A single glutamate on a surface helix of the target, the bacterial ribonuclease P protein component, engaged three side chains of the starting binder at once. The binder was a 67-residue minibinder of three helices.

Target sequence: MSEKGQSNITVAPPRRFTLPKSRILRGKRNFQNLFSGTALIKSPSVNLRYTAFNTSEWDFKIGFISPKKTGNAVQRNNAKRVMRESFRLNQHEIIQTVQELGVGLHCVLIARNTNLRFAEVQTHVVTMLDELRNRLLSTNQTI
Starting binder sequence: NLFSEEKVRKARFSYEIRKFIYREVAKNGSITEKEVVKKARKDGKKAGFSDKEIKKFVKKTVKWLQQ

Computed backbone of the complex, before any changes:
Amino acid sequence: MSEKGQSNITVAPPRRFTLPKSRILRGKRNFQNLFSGTALIKSPSVNLRYTAFNTSEWDFKIGFISPKKTGNAVQRNNAKRVMRESFRLNQHEIIQTVQELGVGLHCVLIARNTNLRFAEVQTHVVTMLDELRNRLLSTNQTI
Amino acid sequence: NLFSEEKVRKARFSYEIRKFIYREVAKNGSITEKEVVKKARKDGKKAGFSDKEIKKFVKKTVKWLQQ
Repeated sequence: MSEKGQSNITVAPPRRFTLPKSRILRGKRNFQNLFSGTALIKSPSVNLRYTAFNTSEWDFKIGFISPKKTGNAVQRNNAKRVMRESFRLNQHEIIQTVQELGVGLHCVLIARNTNLRFAEVQTHVVTMLDELRNRLLSTNQTI
Repeated sequence: NLFSEEKVRKARFSYEIRKFIYREVAKNGSITEKEVVKKARKDGKKAGFSDKEIKKFVKKTVKWLQQ
């Protein structure tokens, strides 16, 4: 057993990639609130809309939308799955930040088309989440 | 003033500690808690944290990274 303060630190891979149903944004009003605001981060394949708010207990919810104009039902469901998987594998830092801030954050990822390649979408999602975190941690938080 | 300035300051500091650990582990395979505390003291005193608070942040951050 190493002495206190002298143990080596390694970073284990995250043990939990589960995105539970309790993290999934639900309800027409919640989506309407996200679309009525101006809080937007764009990428070539997917856009992110979000709203941050004060609350007594921190909360994080995320939704995934492929608009009807982007394709048929099969194509849209596949696009949602790609976006959900891209977030699920990259969820840990944004959720930790929201918890540390003690705020509520609702997000939606919106497919710009249904021709989504997973590796490309994951790169865009990671970049958008980094930008979102920077906005939340600035002195000038974006609505 | 949507969020508490103190909570933002703490969250930013915590994130910077995690980024430092990620970088050093990627480069060297590991890092000691002593080295993390050393870096955290340098940055945390500039951010207005006491030595006791900094050590608590480091221990909490390391625990989170290893679970």

That glutamate is target E93. In the starting model, binder Y15, R18 and Y22, all on helix 1, lay against it. R18 also formed a salt bridge with target E100, and Y15 hydrogen-bonded to target R133. Beside this polar patch was a greasy one, where binder F3, V8 and A11 met target L101. At the other end, binder I31 paired with the backbone of target I9, while W64 on helix 3 covered target H92 and Q96.

Both the structures and the verdicts on binding are computed, the verdicts from interface scores on predicted models; nothing here was measured. Each mutant was compared with the current lead, and replaced it only if it was predicted to be better.

Mutant 1: F3L and Y15N

Two binder residues changed together. F3, in the N-terminal loop, filled a pocket lined by target A52, L101, V103, L136 and Q141. Y15, on helix 1, packed against target E93, R133 and L137 and hydrogen-bonded to R133. The replacements were F3L and Y15N.

The double mutant was predicted to bind more weakly, and the starting design remained the current lead. L3 kept only V103 of the old pocket. N15 held its hydrogen bond to R133 but lost contact with E93. Both new side chains are smaller and lack an aromatic ring, which probably cost buried surface, though the pair cannot be separated.

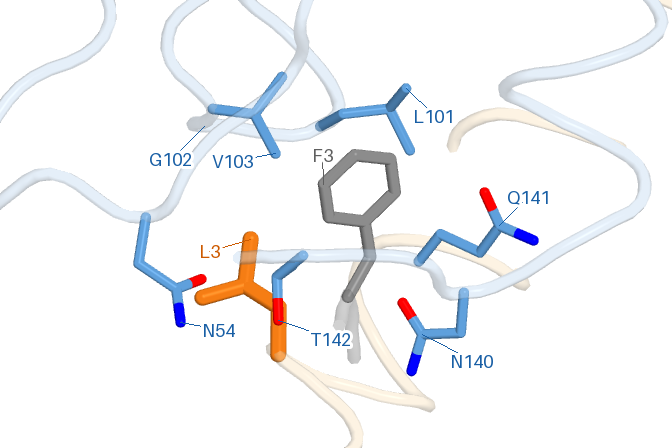
Close-up of F3L, with the old side chain in gray, the new one in orange and target residues, including L101, V103 and Q141, in blue. Throughout, dashed lines are the polar contacts of just the one model drawn; the text follows the consensus of the predictions, so the two can differ.

Mutant 2: K19Q and F20L

K19 and F20 sit next to each other on helix 1, and neither made a steady contact with the target. K19Q swapped a positive charge for a neutral polar group; F20L swapped an aromatic side chain for an aliphatic one.

Computed binding went up, and this mutant became the current lead. The contacts do not explain why: Q19 only grazed target E93, L20 still touched nothing, and binder S14 lost its hydrogen bond to target E100. Nor can the gain be assigned to either replacement.

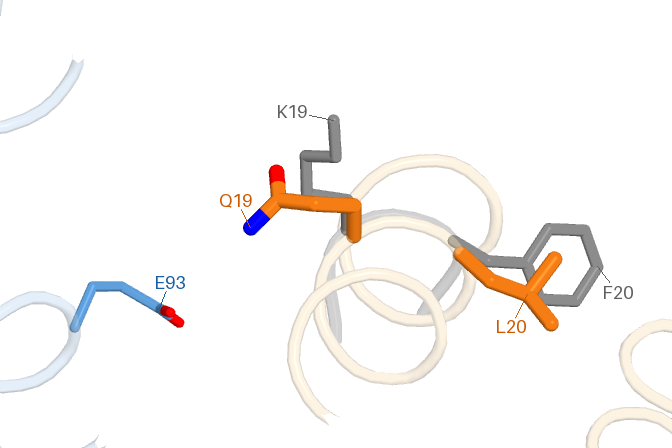
Close-up of K19Q and F20L, with target E93 drawn.

Mutant 3: Y22W and I31L

Y22, near the end of helix 1, packed on target V11 and E93 and hydrogen-bonded to E93. I31, in the loop after helix 1, packed on target I9 and paired with it backbone to backbone. Y22W enlarged the first side chain, and I31L changed the shape of the second at equal size.

By the score, this mutant was inferior to the current lead, which stayed in place. W22 still packed on V11 but no longer touched E93. L31 kept the backbone pairing and lost its side-chain packing. Either loss may have contributed.

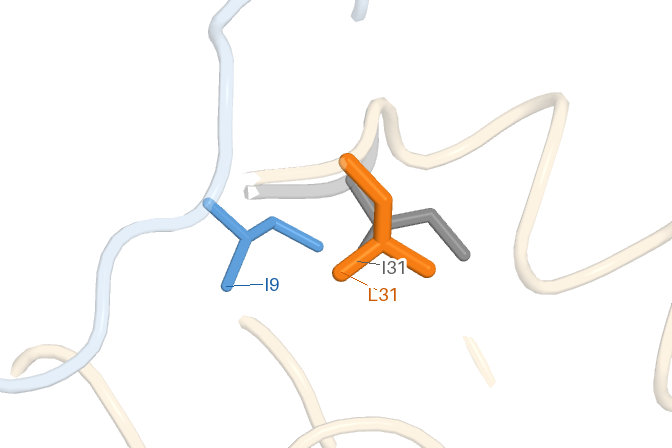
Close-up of I31L, with target I9 drawn.

Mutant 4: L2Y and V8I

In the current lead, L2 in the N-terminal loop packed on target A52 and F53, and V8 on helix 1 packed on target L101 and L137. L2Y brought in a larger, partly polar ring; V8I added a little aliphatic bulk.

The pair was predicted to be tolerated, with computed binding essentially level, so the lead did not change. Y2 gave up the packing on A52 and F53, while its backbone hydrogen-bonded to target N54. I8 kept both of V8's contacts, as might be expected of so similar a side chain.

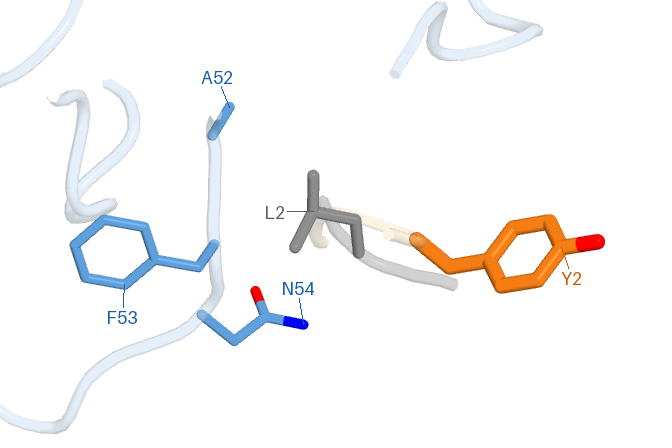
Close-up of L2Y, with target A52, F53 and N54 drawn.

Mutant 5: Y22F and E33V

Y22F removed only the hydroxyl from the tyrosine that contacted target V11 and E93. E33V, at the start of helix 2, replaced a charged residue that just brushed target S7 and I9 with a hydrophobic one.

This mutant was less likely to bind, by the model, and was not carried forward. F22 shifted to target A12 and lost E93 entirely; V33 still only brushed I9. New contacts elsewhere, including a hydrogen bond from binder Q19 to E93, did not make up the difference. Phenylalanine cannot hydrogen-bond through its side chain, a plausible part of the loss, but E33V changed at the same time.

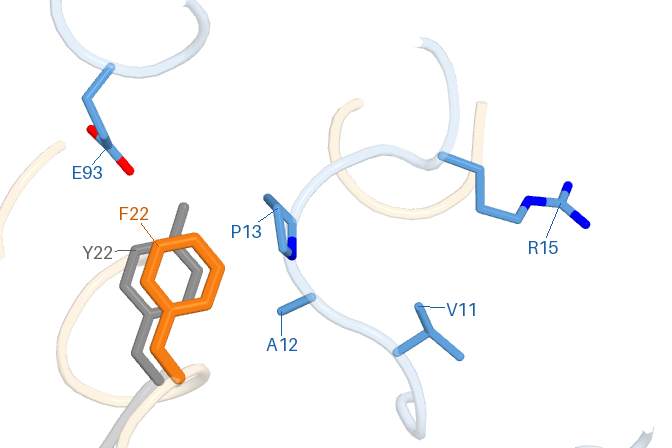
Close-up of Y22F, with target V11, A12 and E93 among the residues drawn.

Mutant 6: L2F and Y22L

L2F put an aromatic ring where leucine packed on target A52 and F53. Y22L replaced the tyrosine at target V11 and E93 with a purely aliphatic side chain.

Computed binding went down, and the current lead was kept. F2 made only slight contact with target N54. L22 packed on V11 but had nothing to offer E93, being neither polar nor charged. That may account for some of the loss, though this mutant alone could not say which replacement mattered.

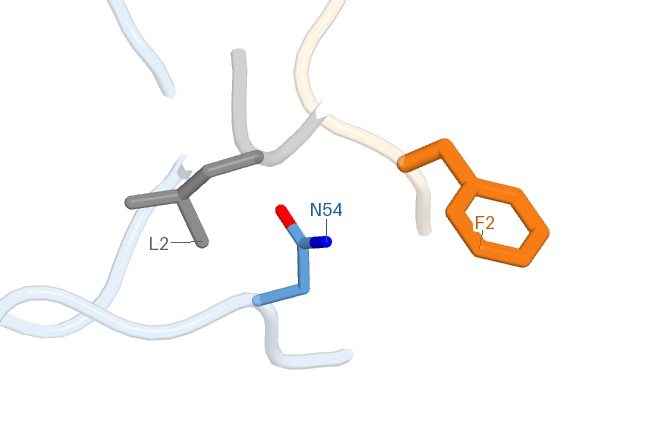
Close-up of L2F, with the old binder laid onto the new pose and target N54 drawn.

Mutant 7: Y15S and V25E

In the current lead, Y15 packed on and hydrogen-bonded to target R133. V25, at the end of helix 1, packed on target T10 and V11. Y15S cut the first side chain down to a small hydroxyl, and V25E placed a negative charge at the second position.

The outcome was predicted to be damaging, and the lead stood. S15 still hydrogen-bonded to R133 but no longer packed on it; E25 kept V11 and lost T10. The missing tyrosine ring is a likely contributor, with the effect of V25E unresolved.

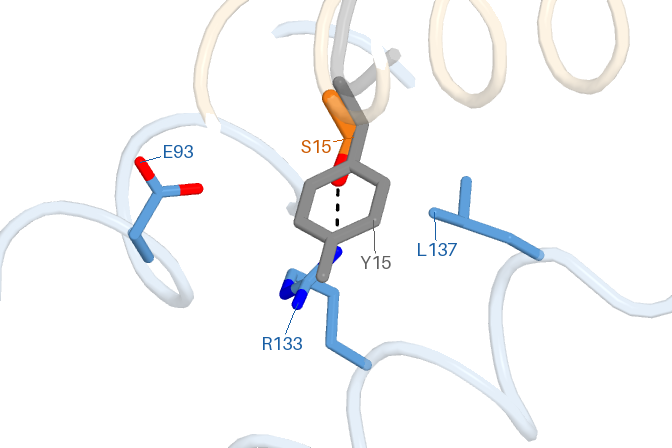
Close-up of Y15S, with target E93, R133 and L137 drawn.

Mutant 8: V25L and W64R

V25L lengthened the side chain packed on target T10 and V11. W64R affected helix 3, where the tryptophan packed on target H92 and Q96 and hydrogen-bonded to Q96; arginine exchanged that broad ring for a positive charge.

This mutant was predicted to bind much more weakly, so it was dropped. L25 packed on T10 and A12. R64 formed a salt bridge with target E100 but lost both H92 and Q96. One new ion pair perhaps could not replace the tryptophan's packing, although V25L was never separated from it.

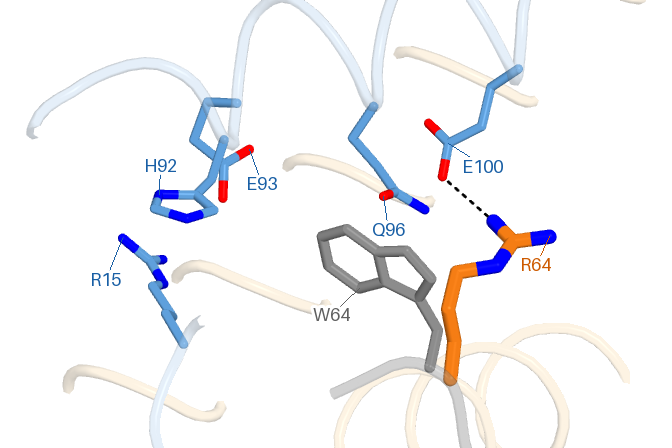
Close-up of W64R, with target H92, E93, Q96 and E100 among the residues drawn.

Mutant 9: Y15D

Here Y15 changed alone, from an aromatic residue contacting target R133 to a negatively charged one.

The replacement was inferior by the score, leaving the lead unchanged. D15 did form a salt bridge with R133 and packed on target L137, but its charge also sat close to that of target E93, and binder R18 lost its packing there. Repulsion from E93 and the loss of the ring are both reasonable explanations.

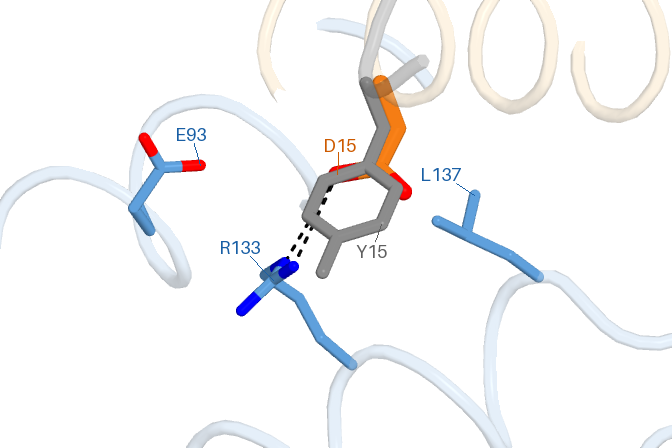
Close-up of Y15D, with target E93, R133 and L137 drawn.

Mutant 10: L2F

L2F was now tested by itself, at the loop position where leucine packed on target A52 and F53.

It was predicted to be tolerated, with no real change, and the lead was retained. F2 packed on the same two residues, and its backbone hydrogen-bonded to target N54. One hydrophobic side chain had evidently stood in for another. Since L2F alone was neutral against this same lead, the earlier loss with Y22L probably came mainly from position 22.

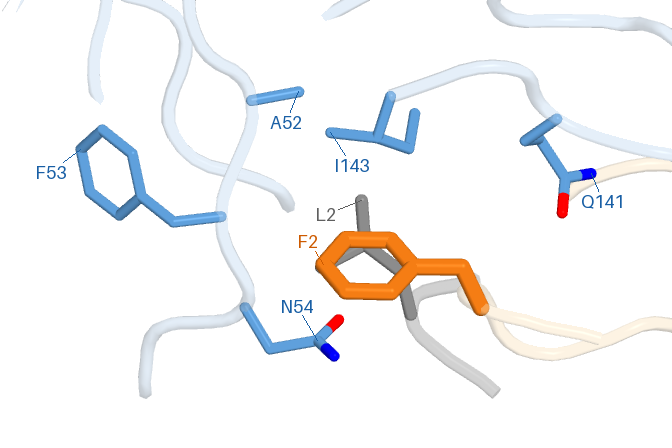
Close-up of L2F, with target A52, F53 and N54 among the residues drawn.

Mutant 11: I31M

I31M replaced the branched loop residue that packed on target I9 with a longer, flexible hydrophobic one.

Computed binding held about level, and the lead did not change. M31 kept both the packing on I9 and the backbone pairing, which fits the neutral result.

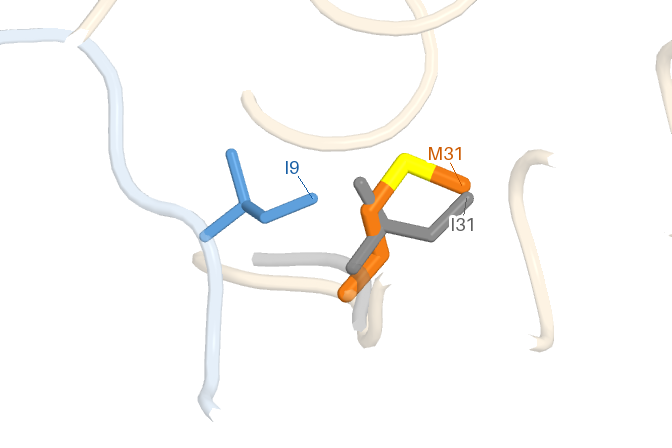
Close-up of I31M, with target I9 drawn.

Mutant 12: Y22K

Y22K replaced the tyrosine that packed on target V11 and E93, and hydrogen-bonded to E93, with a positively charged side chain.

It was predicted to bind more tightly and became the current lead. K22 gave up V11 and formed a salt bridge with E93. Opposite charges offer a likely reason: the tryptophan, phenylalanine and leucine tried here had all lost E93, whereas lysine held it.

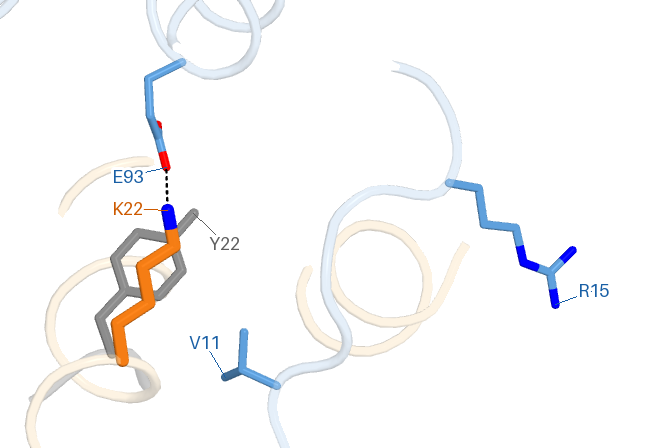
Close-up of Y22K, with target V11, R15 and E93 drawn.

Mutant 13: R18K

In the new lead, R18 packed on target E93 and Q96 and formed salt bridges with both E93 and E100. R18K kept the positive charge on a different side chain.

By the model, this mutant was far less likely to bind, and it was rejected. K18 kept the salt bridge with E93 but lost E100 and the packing, and binder Y15 lost its contact with E93. Arginine's larger charged group probably served two acidic residues better than lysine could.

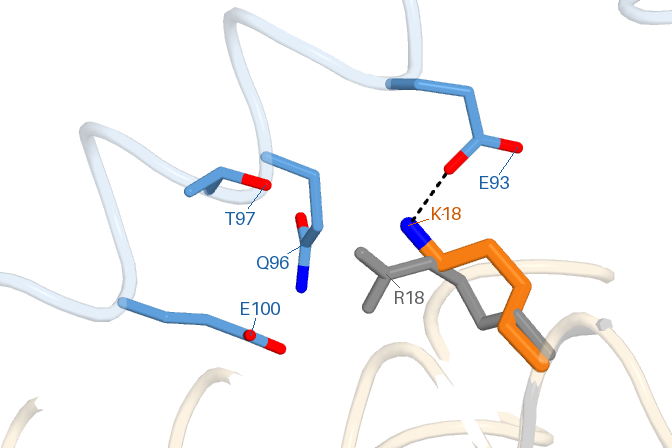
Close-up of R18K, with target E93, Q96, T97 and E100 drawn.

Mutant 14: L2F and R18K

The same R18K replacement was combined with L2F. In the current lead, L2 packed on target I143, and R18 still bridged target E93 and E100.

Computed binding fell steeply, and the lead remained. F2 packed on target A52 and F53, with a backbone hydrogen bond to N54, but K18 was left with only a hydrogen bond to Q96. As R18K alone had brought a similarly large drop, the lost salt bridges are the likelier cause.

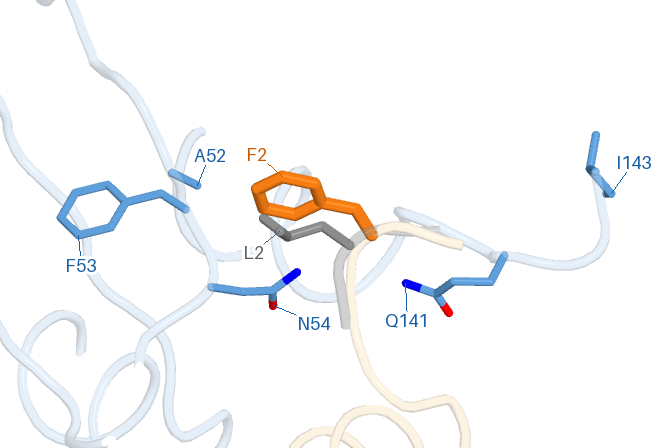
Close-up of L2F, with target A52, F53, N54 and I143 among the residues drawn.

Mutant 15: R18A and S30T

R18A removed the charged side chain that joined target E93 and E100. S30T added a methyl group to a loop residue packed on target N8.

This pair was predicted to be severely damaging and was not kept. The modelled complex was too uncertain for its new contacts to be read. Alanine cannot form a salt bridge, which would fit the loss, but S30T was not tested apart.

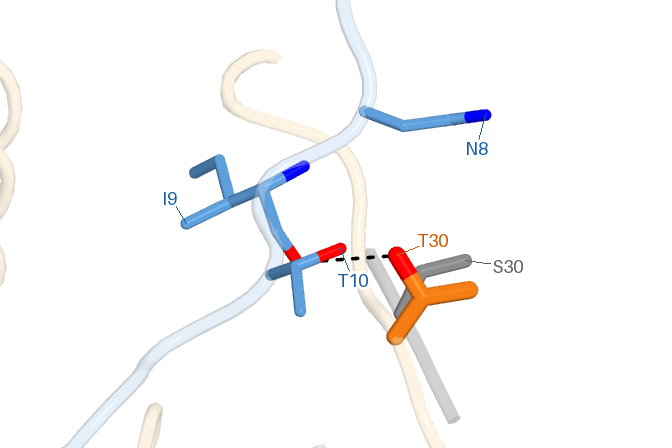
Close-up of S30T, with target N8, I9 and T10 drawn.

Mutant 16: L2V and T61S

L2V shortened the loop side chain that packed on target I143. T61S trimmed a methyl group from a helix 3 residue with no steady target contact.

The mutant was superior by the score and became the current lead. Its contacts give no clear reason: V2 only skimmed target N54, and S61 still touched nothing. The gain belongs to the pair.

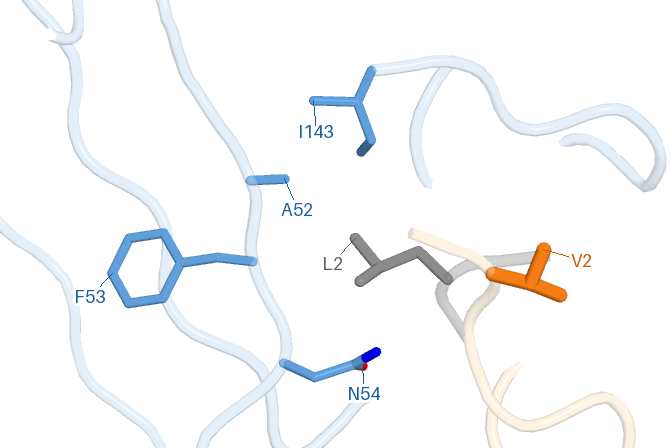
Close-up of L2V, with target A52, F53, N54 and I143 drawn.

The final design

This last mutant was the best overall, and was predicted to bind far more tightly than the starting design. It carries L2V, K19Q, F20L, Y22K and T61S.

Final binder sequence: NVFSEEKVRKARFSYEIRQLIKREVAKNGSITEKEVVKKARKDGKKAGFSDKEIKKFVKKSVKWLQQ

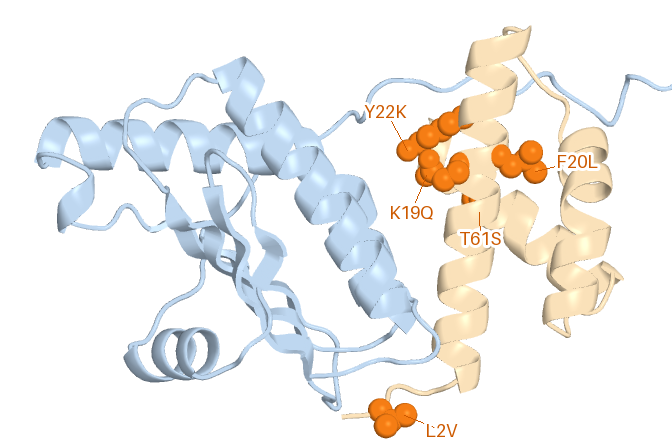
The whole final complex, with the target in pale blue, the binder in pale orange and the side chains that differ from the start as orange spheres.

What this target wants from a binder

The predictions favor a binder whose first helix answers the target's acidic patch. Position 18 should be arginine, reaching both E93 and E100; lysine alone was much worse. Position 22 favors lysine, which pairs with E93, over tyrosine, and the uncharged hydrophobic replacements all fared worse still, though each was tested with a partner. Position 15 favors tyrosine beside R133 and E93: asparagine, serine and aspartate all lowered computed binding, aspartate on its own.

Around that patch, the models favor hydrophobic contact. F3 fills the pocket near L101, and W64 covers H92 and Q96; replacing either coincided with a loss, but never in isolation. At position 31, isoleucine or methionine suits I9. Position 2 is permissive, since phenylalanine alone was neutral.

The predictions advise against removing the arginine at 18, placing negative charge near E93, or giving up the aromatic ring at 15. The gains that came with K19Q and F20L, and with L2V and T61S, are best treated as pairs without a known mechanism. Whether the final design binds at all remains to be tested.